# Fitting an antibody to a MazG family protein

The target, a MazG nucleotide pyrophosphohydrolase family protein from Rhizobiaceae, poses a mixed chemical problem. Nonpolar side chains on its helices lie among aspartates and arginines, beside a short loop with exposed backbone. A binder has to cover the greasy surface without stranding the polar groups. All structures and outcomes here are computed predictions, not measurements.

Target: MSTISLRDLAAPECEALLEKLALTLERNADWAATEGDDELEALMRVVGSGILSVAHDLAAADIFLVEDVAARAVSLITTFHVKYPHYPIGPNLH

Starting antibody Fv: VH: EVQLVQSGAEVKKPGESLKISCKGSGYSKIRSSIGWVRQMPGKGLEWMGIINPYFSQITYSPSFQGQVTISADKSITTAYLQWSSLKASDTAMYYCARLLNNPEEVKLHWGQGTLVTVSS VL: DIVMTQTPLSSPVTLGQPASISCRSSQSLVTKKGNTYLYWLQQRPGQPPRLLIYEASKRYSGVPDRFSGSGAGTDFTLKISRVEAEDVGVYYCMQGMEEPLTFGGGTKVEIK

Structure prediction before any mutation:
Amino acid sequence: MSTISLRDLAAPECEALLEKLALTLERNADWAATEGDDELEALMRVVGSGILSVAHDLAAADIFLVEDVAARAVSLITTFHVKYPHYPIGPNLH
Amino acid sequence: EVQLVQSGAEVKKPGESLKISCKGSGYSKIRSSIGWVRQMPGKGLEWMGIINPYFSQITYSPSFQGQVTISADKSITTAYLQWSSLKASDTAMYYCARLLNNPEEVKLHWGQGTLVTVSS
Amino acid sequence: DIVMTQTPLSSPVTLGQPASISCRSSQSLVTKKGNTYLYWLQQRPGQPPRLLIYEASKRYSGVPDRFSGSGAGTDFTLKISRVEAEDVGVYYCMQGMEEPLTFGGGTKVEIK
Repeated sequence: MSTISLRDLAAPECEALLEKLALTLERNADWAATEGDDELEALMRVVGSGILSVAHDLAAADIFLVEDVAARAVSLITTFHVKYPHYPIGPNLH
Repeated sequence: EVQLVQSGAEVKKPGESLKISCKGSGYSKIRSSIGWVRQMPGKGLEWMGIINPYFSQITYSPSFQGQVTISADKSITTAYLQWSSLKASDTAMYYCARLLNNPEEVKLHWGQGTLVTVSS
Repeated sequence: DIVMTQTPLSSPVTLGQPASISCRSSQSLVTKKGNTYLYWLQQRPGQPPRLLIYEASKRYSGVPDRFSGSGAGTDFTLKISRVEAEDVGVYYCMQGMEEPLTFGGGTKVEIK
């Protein structure tokens, strides 16, 4: 991610990356629910399902808008892993 | 047809509050940002900030952070710019702009402008 | 913030003669993929701005071919091959590489 910016990706590659981030958020939300962390679960699920619903259009959107959405997703994933470091990082994050 | 229609000119006194609007139509709201631009009398253009209507996330230019509030009503597709306490130095023309800053498709459309005059 | 510096401040030209406006950015506006986030705007007297050039050199829809843009990296030029009366106004460069978006100071084109 940090070596190649989103604006260097073609629209289909950008869409695939956004979908991966969204699916990761939804999976992490499921885990947060098992921990009883209702606030983090709700936030990750709202952001994840929101991105999935519009990933195709979002991949061709204004670059700042796309980058802001991706940064929010990455920030939530980072927050989750800091809070639950024993949860394995899946292959979707490599 | 893309249209950005701004609210009418305002004459105010220092210390008064003000909220001006920009109603956009004819374009994809998901793919574009809305921003506000100030032009002081006889001066150039300055970006004040940009709003991402999808998450209501706002990026302010540093000199405007804390000086104004940018917001949007997603159901009406209207962006707002507001001051809690106007100063004489807020006298300017204010434009809203719709920006799609993507090399594969670039759009930049402007409202007609709202003149704000703040004087004693 | 990326600082955009335009020269000249004022460009009086004779009708039918060329005009050339320079813009320099404090940082590169080119991505590794080769996309250039440099725009040129025109503001006629009493009107909102309008987009003339994007990607440093591509004319926006409806812009006459007497307008051309060139440059790369940090140095950019807008040229008007034959200035017409309707070209009077202020021209701005703008960068879209990073937030906050920033403009150059503007160049006033006028008929002498």

HC and LC mark the antibody's heavy and light chains, and residues without a prefix belong to the target. Numbering is sequential along each chain. Each mutant is compared with its parent, the best design so far.

## LC Y37 to D

Given LC Y to D at position 37, the mutant is expected to bind far more weakly than the parent. The CDR-L1 tyrosine rests against R7 and I63, whereas the mutant has no reliable pose. Aspartate might seem suited to R7, but trading a large ring for a charge beside nonpolar I63 is plausibly costly. The parent stays.

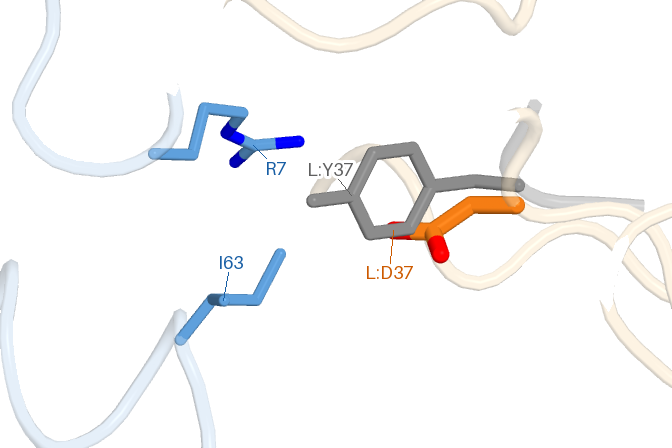
LC Y37 to D overlaid on the parent's pose, with the old side chain gray, the new orange, and target R7 and I63 blue. Here and below, any dashes link polar atoms that lie close in one sampled model; the discussion ignores those that don't recur across predictions.

## HC Y54 to F

For HC Y to F at position 54, the model expects binding to hold. Tyrosine hydrogen-bonds to the G50 backbone and touches V54. Phenylalanine loses that bond but lies against G50, I51, V54 and V69, so broader packing may repay the loss. The parent keeps tyrosine.

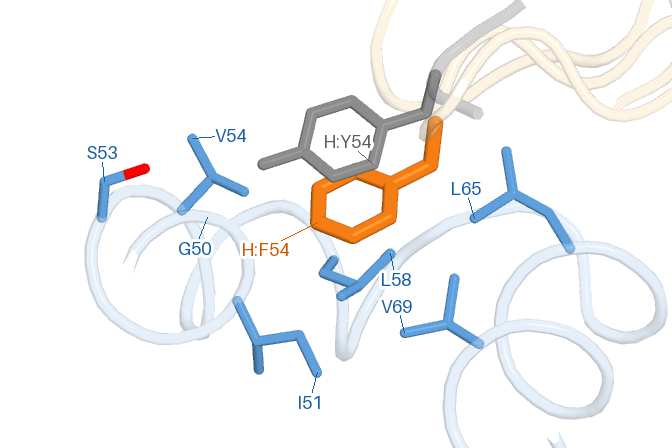
HC Y54 to F, with target residues including G50, I51, V54 and V69.

## HC I30 to D

Predicted binding with HC I to D at position 30 is far weaker than the parent's. Isoleucine only grazes V54, D57, A61 and L65, yet the mutant cannot be placed confidently and is dropped. Aspartate may be repelled by D57 and poorly solvated among the nonpolar neighbors.

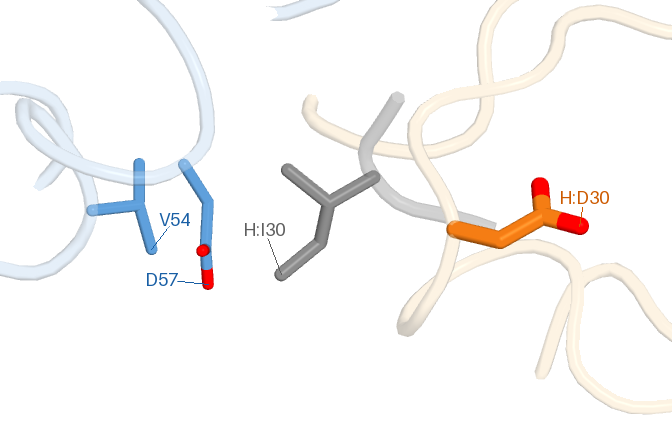
HC I30 to D overlaid on the parent's pose, near V54 and D57.

## HC N52 to M, LC L101 to I

One would expect HC N to M at position 52, with LC L to I at position 101, to weaken binding. The original residues meet L65 and F64, respectively. Either new shape might fit this helix poorly, but no dependable pose shows which. Neither is kept.

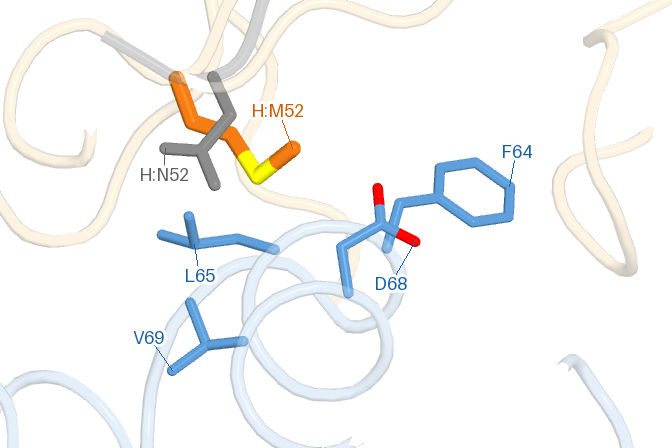
HC N52 to M, near F64, L65, D68 and V69.

## HC F55 to V, LC Y37 to M

With HC F to V at position 55 and LC Y to M at position 37, affinity is estimated to be far below the parent's. HC F55 covers V69 and R72, while LC Y37 covers R7 and I63. Removing both rings probably thins the packing in two places, although the mutant's pose is uncertain. Both rings stay.

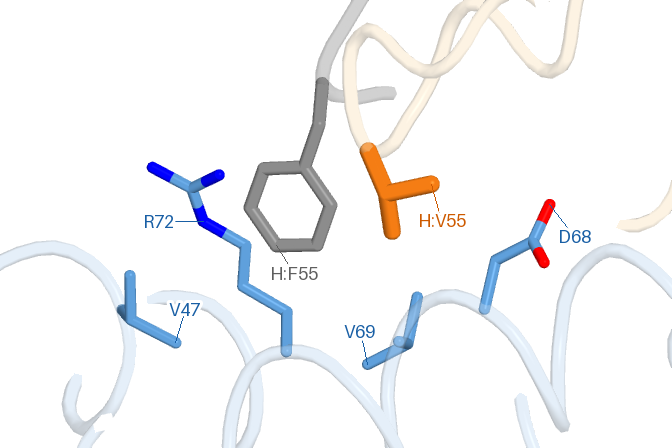
HC F55 to V overlaid on the parent's pose, near V47, D68, V69 and R72.

## HC N101 to D, LC K32 to Q

Given HC N to D at position 101 and LC K to Q at position 32, binding is expected to fall short of the parent's. HC N101 hydrogen-bonds through its backbone to D62 and I63, and LC K32 brushes D8. No trustworthy pose emerges, but both mutations make the antibody more negative near target aspartates, a possible penalty. Both are discarded.

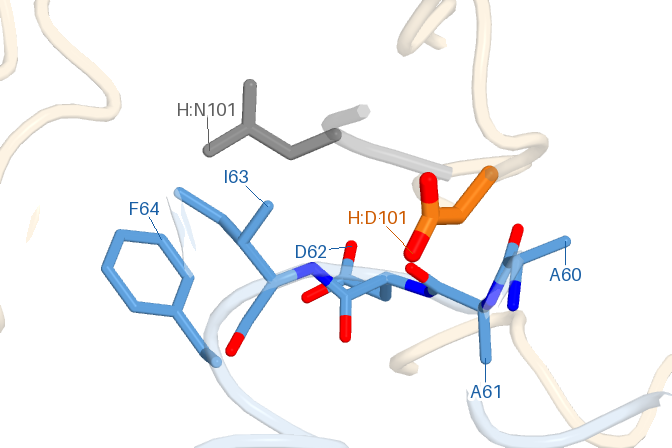
HC N101 to D overlaid on the parent's pose, beside A60 through F64.

## HC N101 to E, LC Y37 to I

For HC N to E at position 101 with LC Y to I at position 37, the model expects binding to fall sharply. Both original residues touch I63, and the mutant's contacts are unresolved. An acid near D62, the missing ring, or both could be responsible. The parent stands.

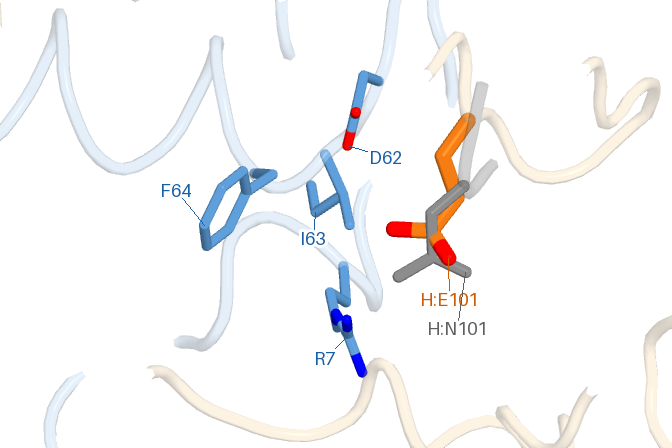
HC N101 to E, with R7, D62, I63 and F64.

## LC M97 to L

Modelled binding with LC M to L at position 97 seems level with the parent's. Both residues hydrogen-bond to R7 through their backbone, which probably explains why a similar side chain changes little. Methionine remains.

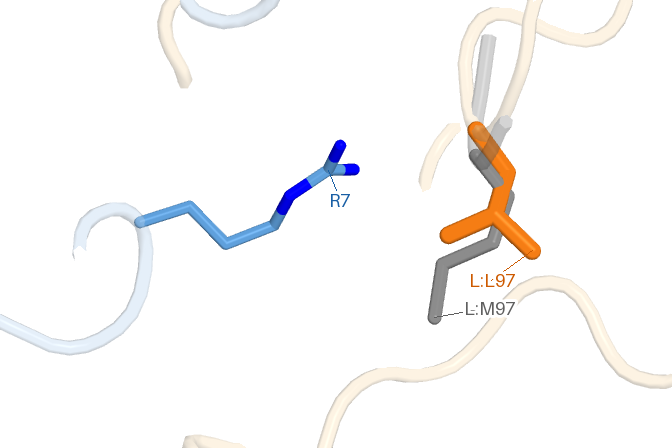
LC M97 to L, beside R7.

## HC N52 to S, HC N101 to S

One would expect HC N to S at both positions 52 and 101 to weaken binding greatly. The asparagines lie against L65 and I63, respectively, and the mutant finds no convincing pose. Serine adds no charge, so lost side-chain reach or altered loop shape is a likelier cause. Neither mutation is carried forward.

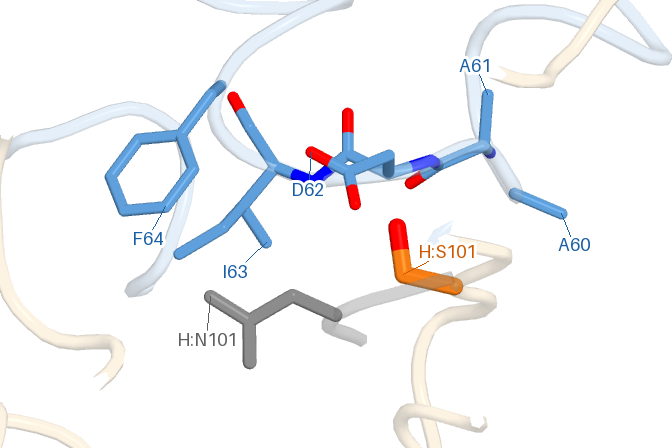
HC N101 to S overlaid on the parent's pose, beside A60 through F64.

## HC F55 to W, HC Q57 to F

With HC F to W at position 55 and HC Q to F at position 57, affinity is estimated to exceed the parent's. In the parent, HC F55 meets V69 and R72, and HC Q57 meets D68. Now tryptophan spreads over I51, V54, L58, L65 and V69, while the new phenylalanine covers L65, D68, V69 and R72.

Together, these CDR-H2 rings probably bury more of the nonpolar helical surface, though their separate shares are unknown. This mutant becomes the parent.

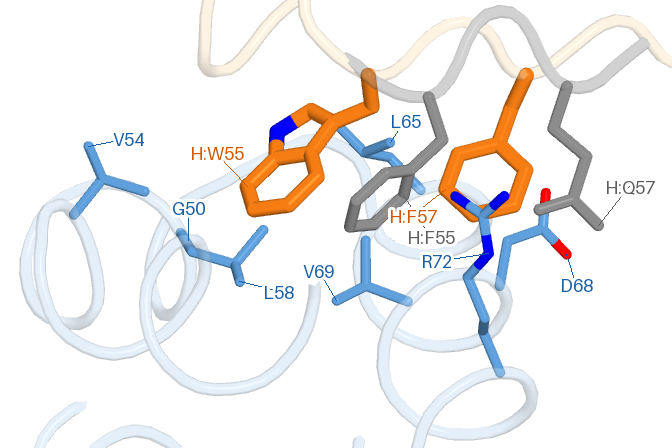
HC F55 to W and HC Q57 to F, with target residues including V54, L58, L65, V69 and R72.

## LC E99 to R

Given LC E to R at position 99, the mutant is expected to surpass the parent in binding. Glutamate touches F64 but sits near the like charge of D68. Arginine keeps the F64 contact and forms a salt bridge with D68, which apparently outweighs a lost contact between HC R31 and A60. This is the new parent.

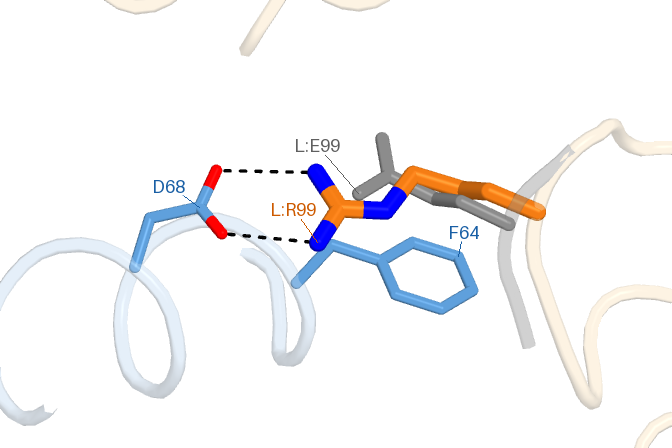
LC E99 to R, beside F64 and D68.

## HC S33 to G, LC R99 to E

For HC S to G at position 33 with LC R to E at position 99, the model expects binding to rise. Serine skims D62, whereas glycine makes no lasting contact. The D68 salt bridge gives way to like charges again, while the HC S56 backbone gains a hydrogen bond to R72.

Only the glycine separates this mutant from the earlier parent carrying HC W55, HC F57 and LC E99, so the gain points to it. Its own contacts offer no explanation, but it may let neighboring loops settle differently. The mutant becomes the parent.

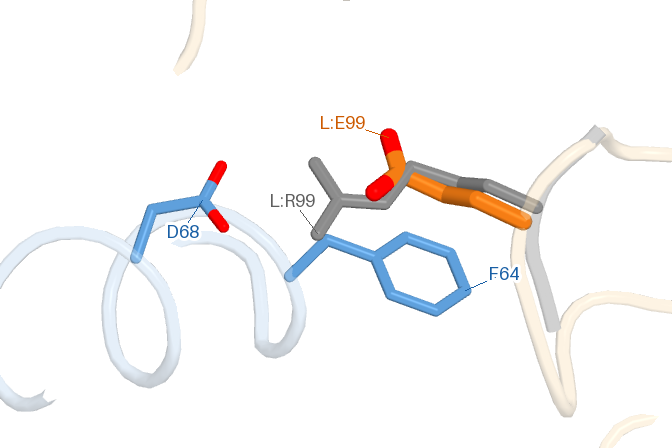
LC R99 to E, beside F64 and D68.

## LC Y37 to S, LC E99 to R

Computed binding with LC Y to S at position 37 and LC E to R at position 99 seems level with the parent's. Serine scarcely reaches R7, and both it and HC N102 lose contact with I63. Meanwhile, arginine restores the D68 salt bridge, and HC E104 gains a hydrogen bond to the A11 backbone. Gains and losses may cancel, and the parent is unchanged.

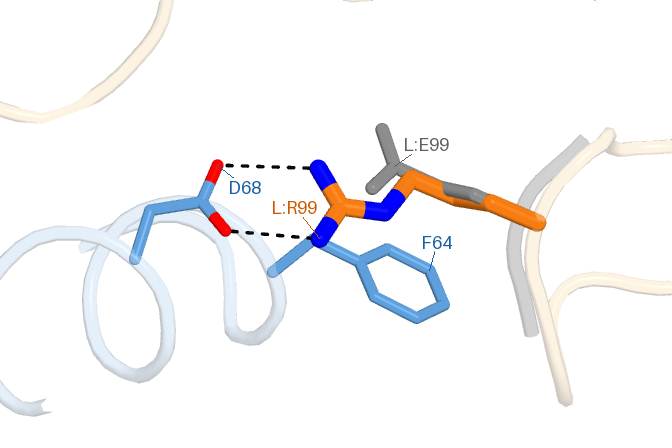
LC E99 to R, with F64 and D68.

## HC Y54 to N, LC Y37 to F

One would expect HC Y to N at position 54, with LC Y to F at position 37, to give much weaker binding. In this parent HC Y54 only grazes V54, and asparagine makes no persistent contact. LC F37 keeps I63 but loses R7. The pose shifts, and the bond from HC S56 to R72 disappears. Either tyrosine may help orient the antibody, and both are retained.

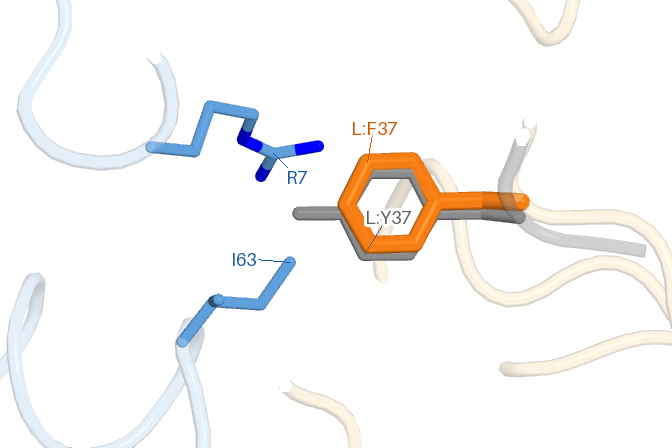
LC Y37 to F, beside R7 and I63.

## LC K32 to Y, LC G96 to D

With LC K to Y at position 32 and LC G to D at position 96, affinity is estimated to be far lower than the parent's. Lysine lightly touches D8, as glycine does R7 and F64. The mutant has no credible pose and is dropped. Aspartate may crowd the space near F64, and losing a positive charge near D8 may also matter.

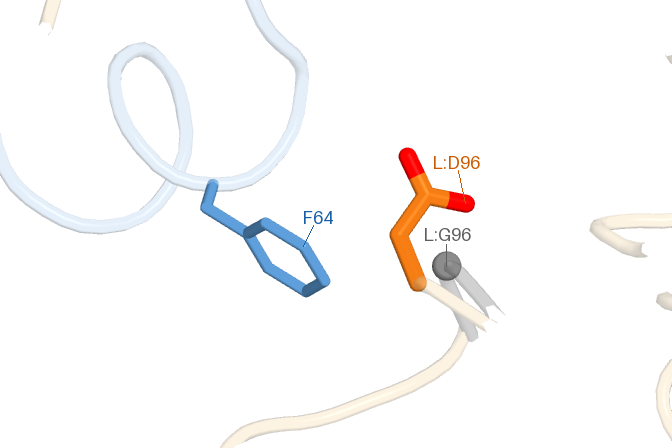
LC G96 to D overlaid on the parent's pose, near F64.

## HC F57 to N, HC N102 to F

Given HC F to N at position 57 and HC N to F at position 102, binding is expected to fall far short of the parent's. HC N57 exchanges broad helix packing for a hydrogen bond to D68. HC F102 touches A60 but gives up asparagine's bond to the A61 backbone and its contact with I63. HC W55 also loses I51, and HC S56 its bond to R72. The pair seems to put a polar group where a ring fits, and the reverse. The parent stays.

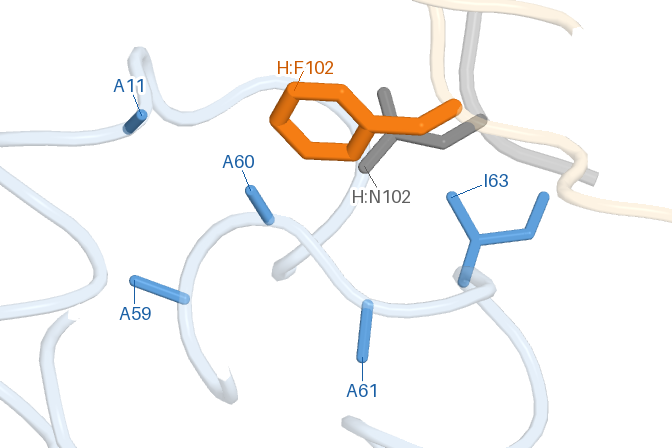
HC N102 to F, with A11, A59, A60, A61 and I63.

## What this target wants

The best design carries HC S to G at position 33, HC F to W at position 55 and HC Q to F at position 57. It is predicted to bind far better than the start, with a confidently modelled interface.

Final sequence: VH: EVQLVQSGAEVKKPGESLKISCKGSGYSKIRSGIGWVRQMPGKGLEWMGIINPYWSFITYSPSFQGQVTISADKSITTAYLQWSSLKASDTAMYYCARLLNNPEEVKLHWGQGTLVTVSS VL: DIVMTQTPLSSPVTLGQPASISCRSSQSLVTKKGNTYLYWLQQRPGQPPRLLIYEASKRYSGVPDRFSGSGAGTDFTLKISRVEAEDVGVYYCMQGMEEPLTFGGGTKVEIK

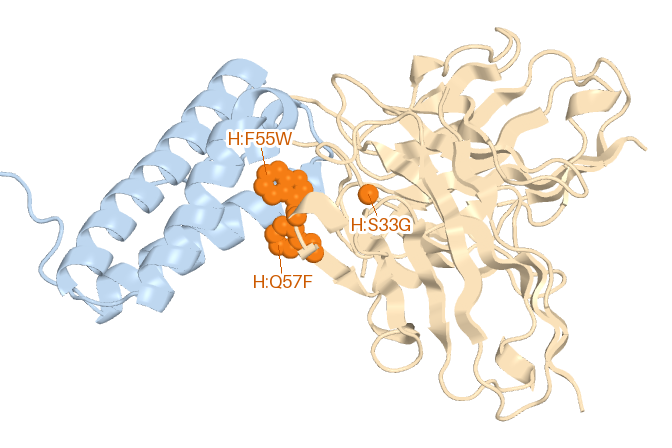
The final complex, with the target pale blue, the antibody pale orange, and side chains that differ from the start as orange spheres.

The predictions favor large aromatics together at HC 55 and 57, covering the helical surface around V54, L58, L65 and V69, with HC I30 and HC N52 alongside. They also favor glycine at HC 33. Along A60 to I63, the preferred design makes hydrogen bonds, largely involving backbone, through HC R31, HC N101 and HC N102.

On the light chain, the predictions favor tyrosine at LC 37 against R7 and I63, although serine is tolerated alongside LC R99. That arginine suits D68, but is untested alone in the best design.

The predictions disfavor aspartate at HC 30 or LC 37. Less directly, paired mutations argue against acids at HC 101 or LC 96, smaller residues at HC 55 or 57, and a bulky ring at HC 102.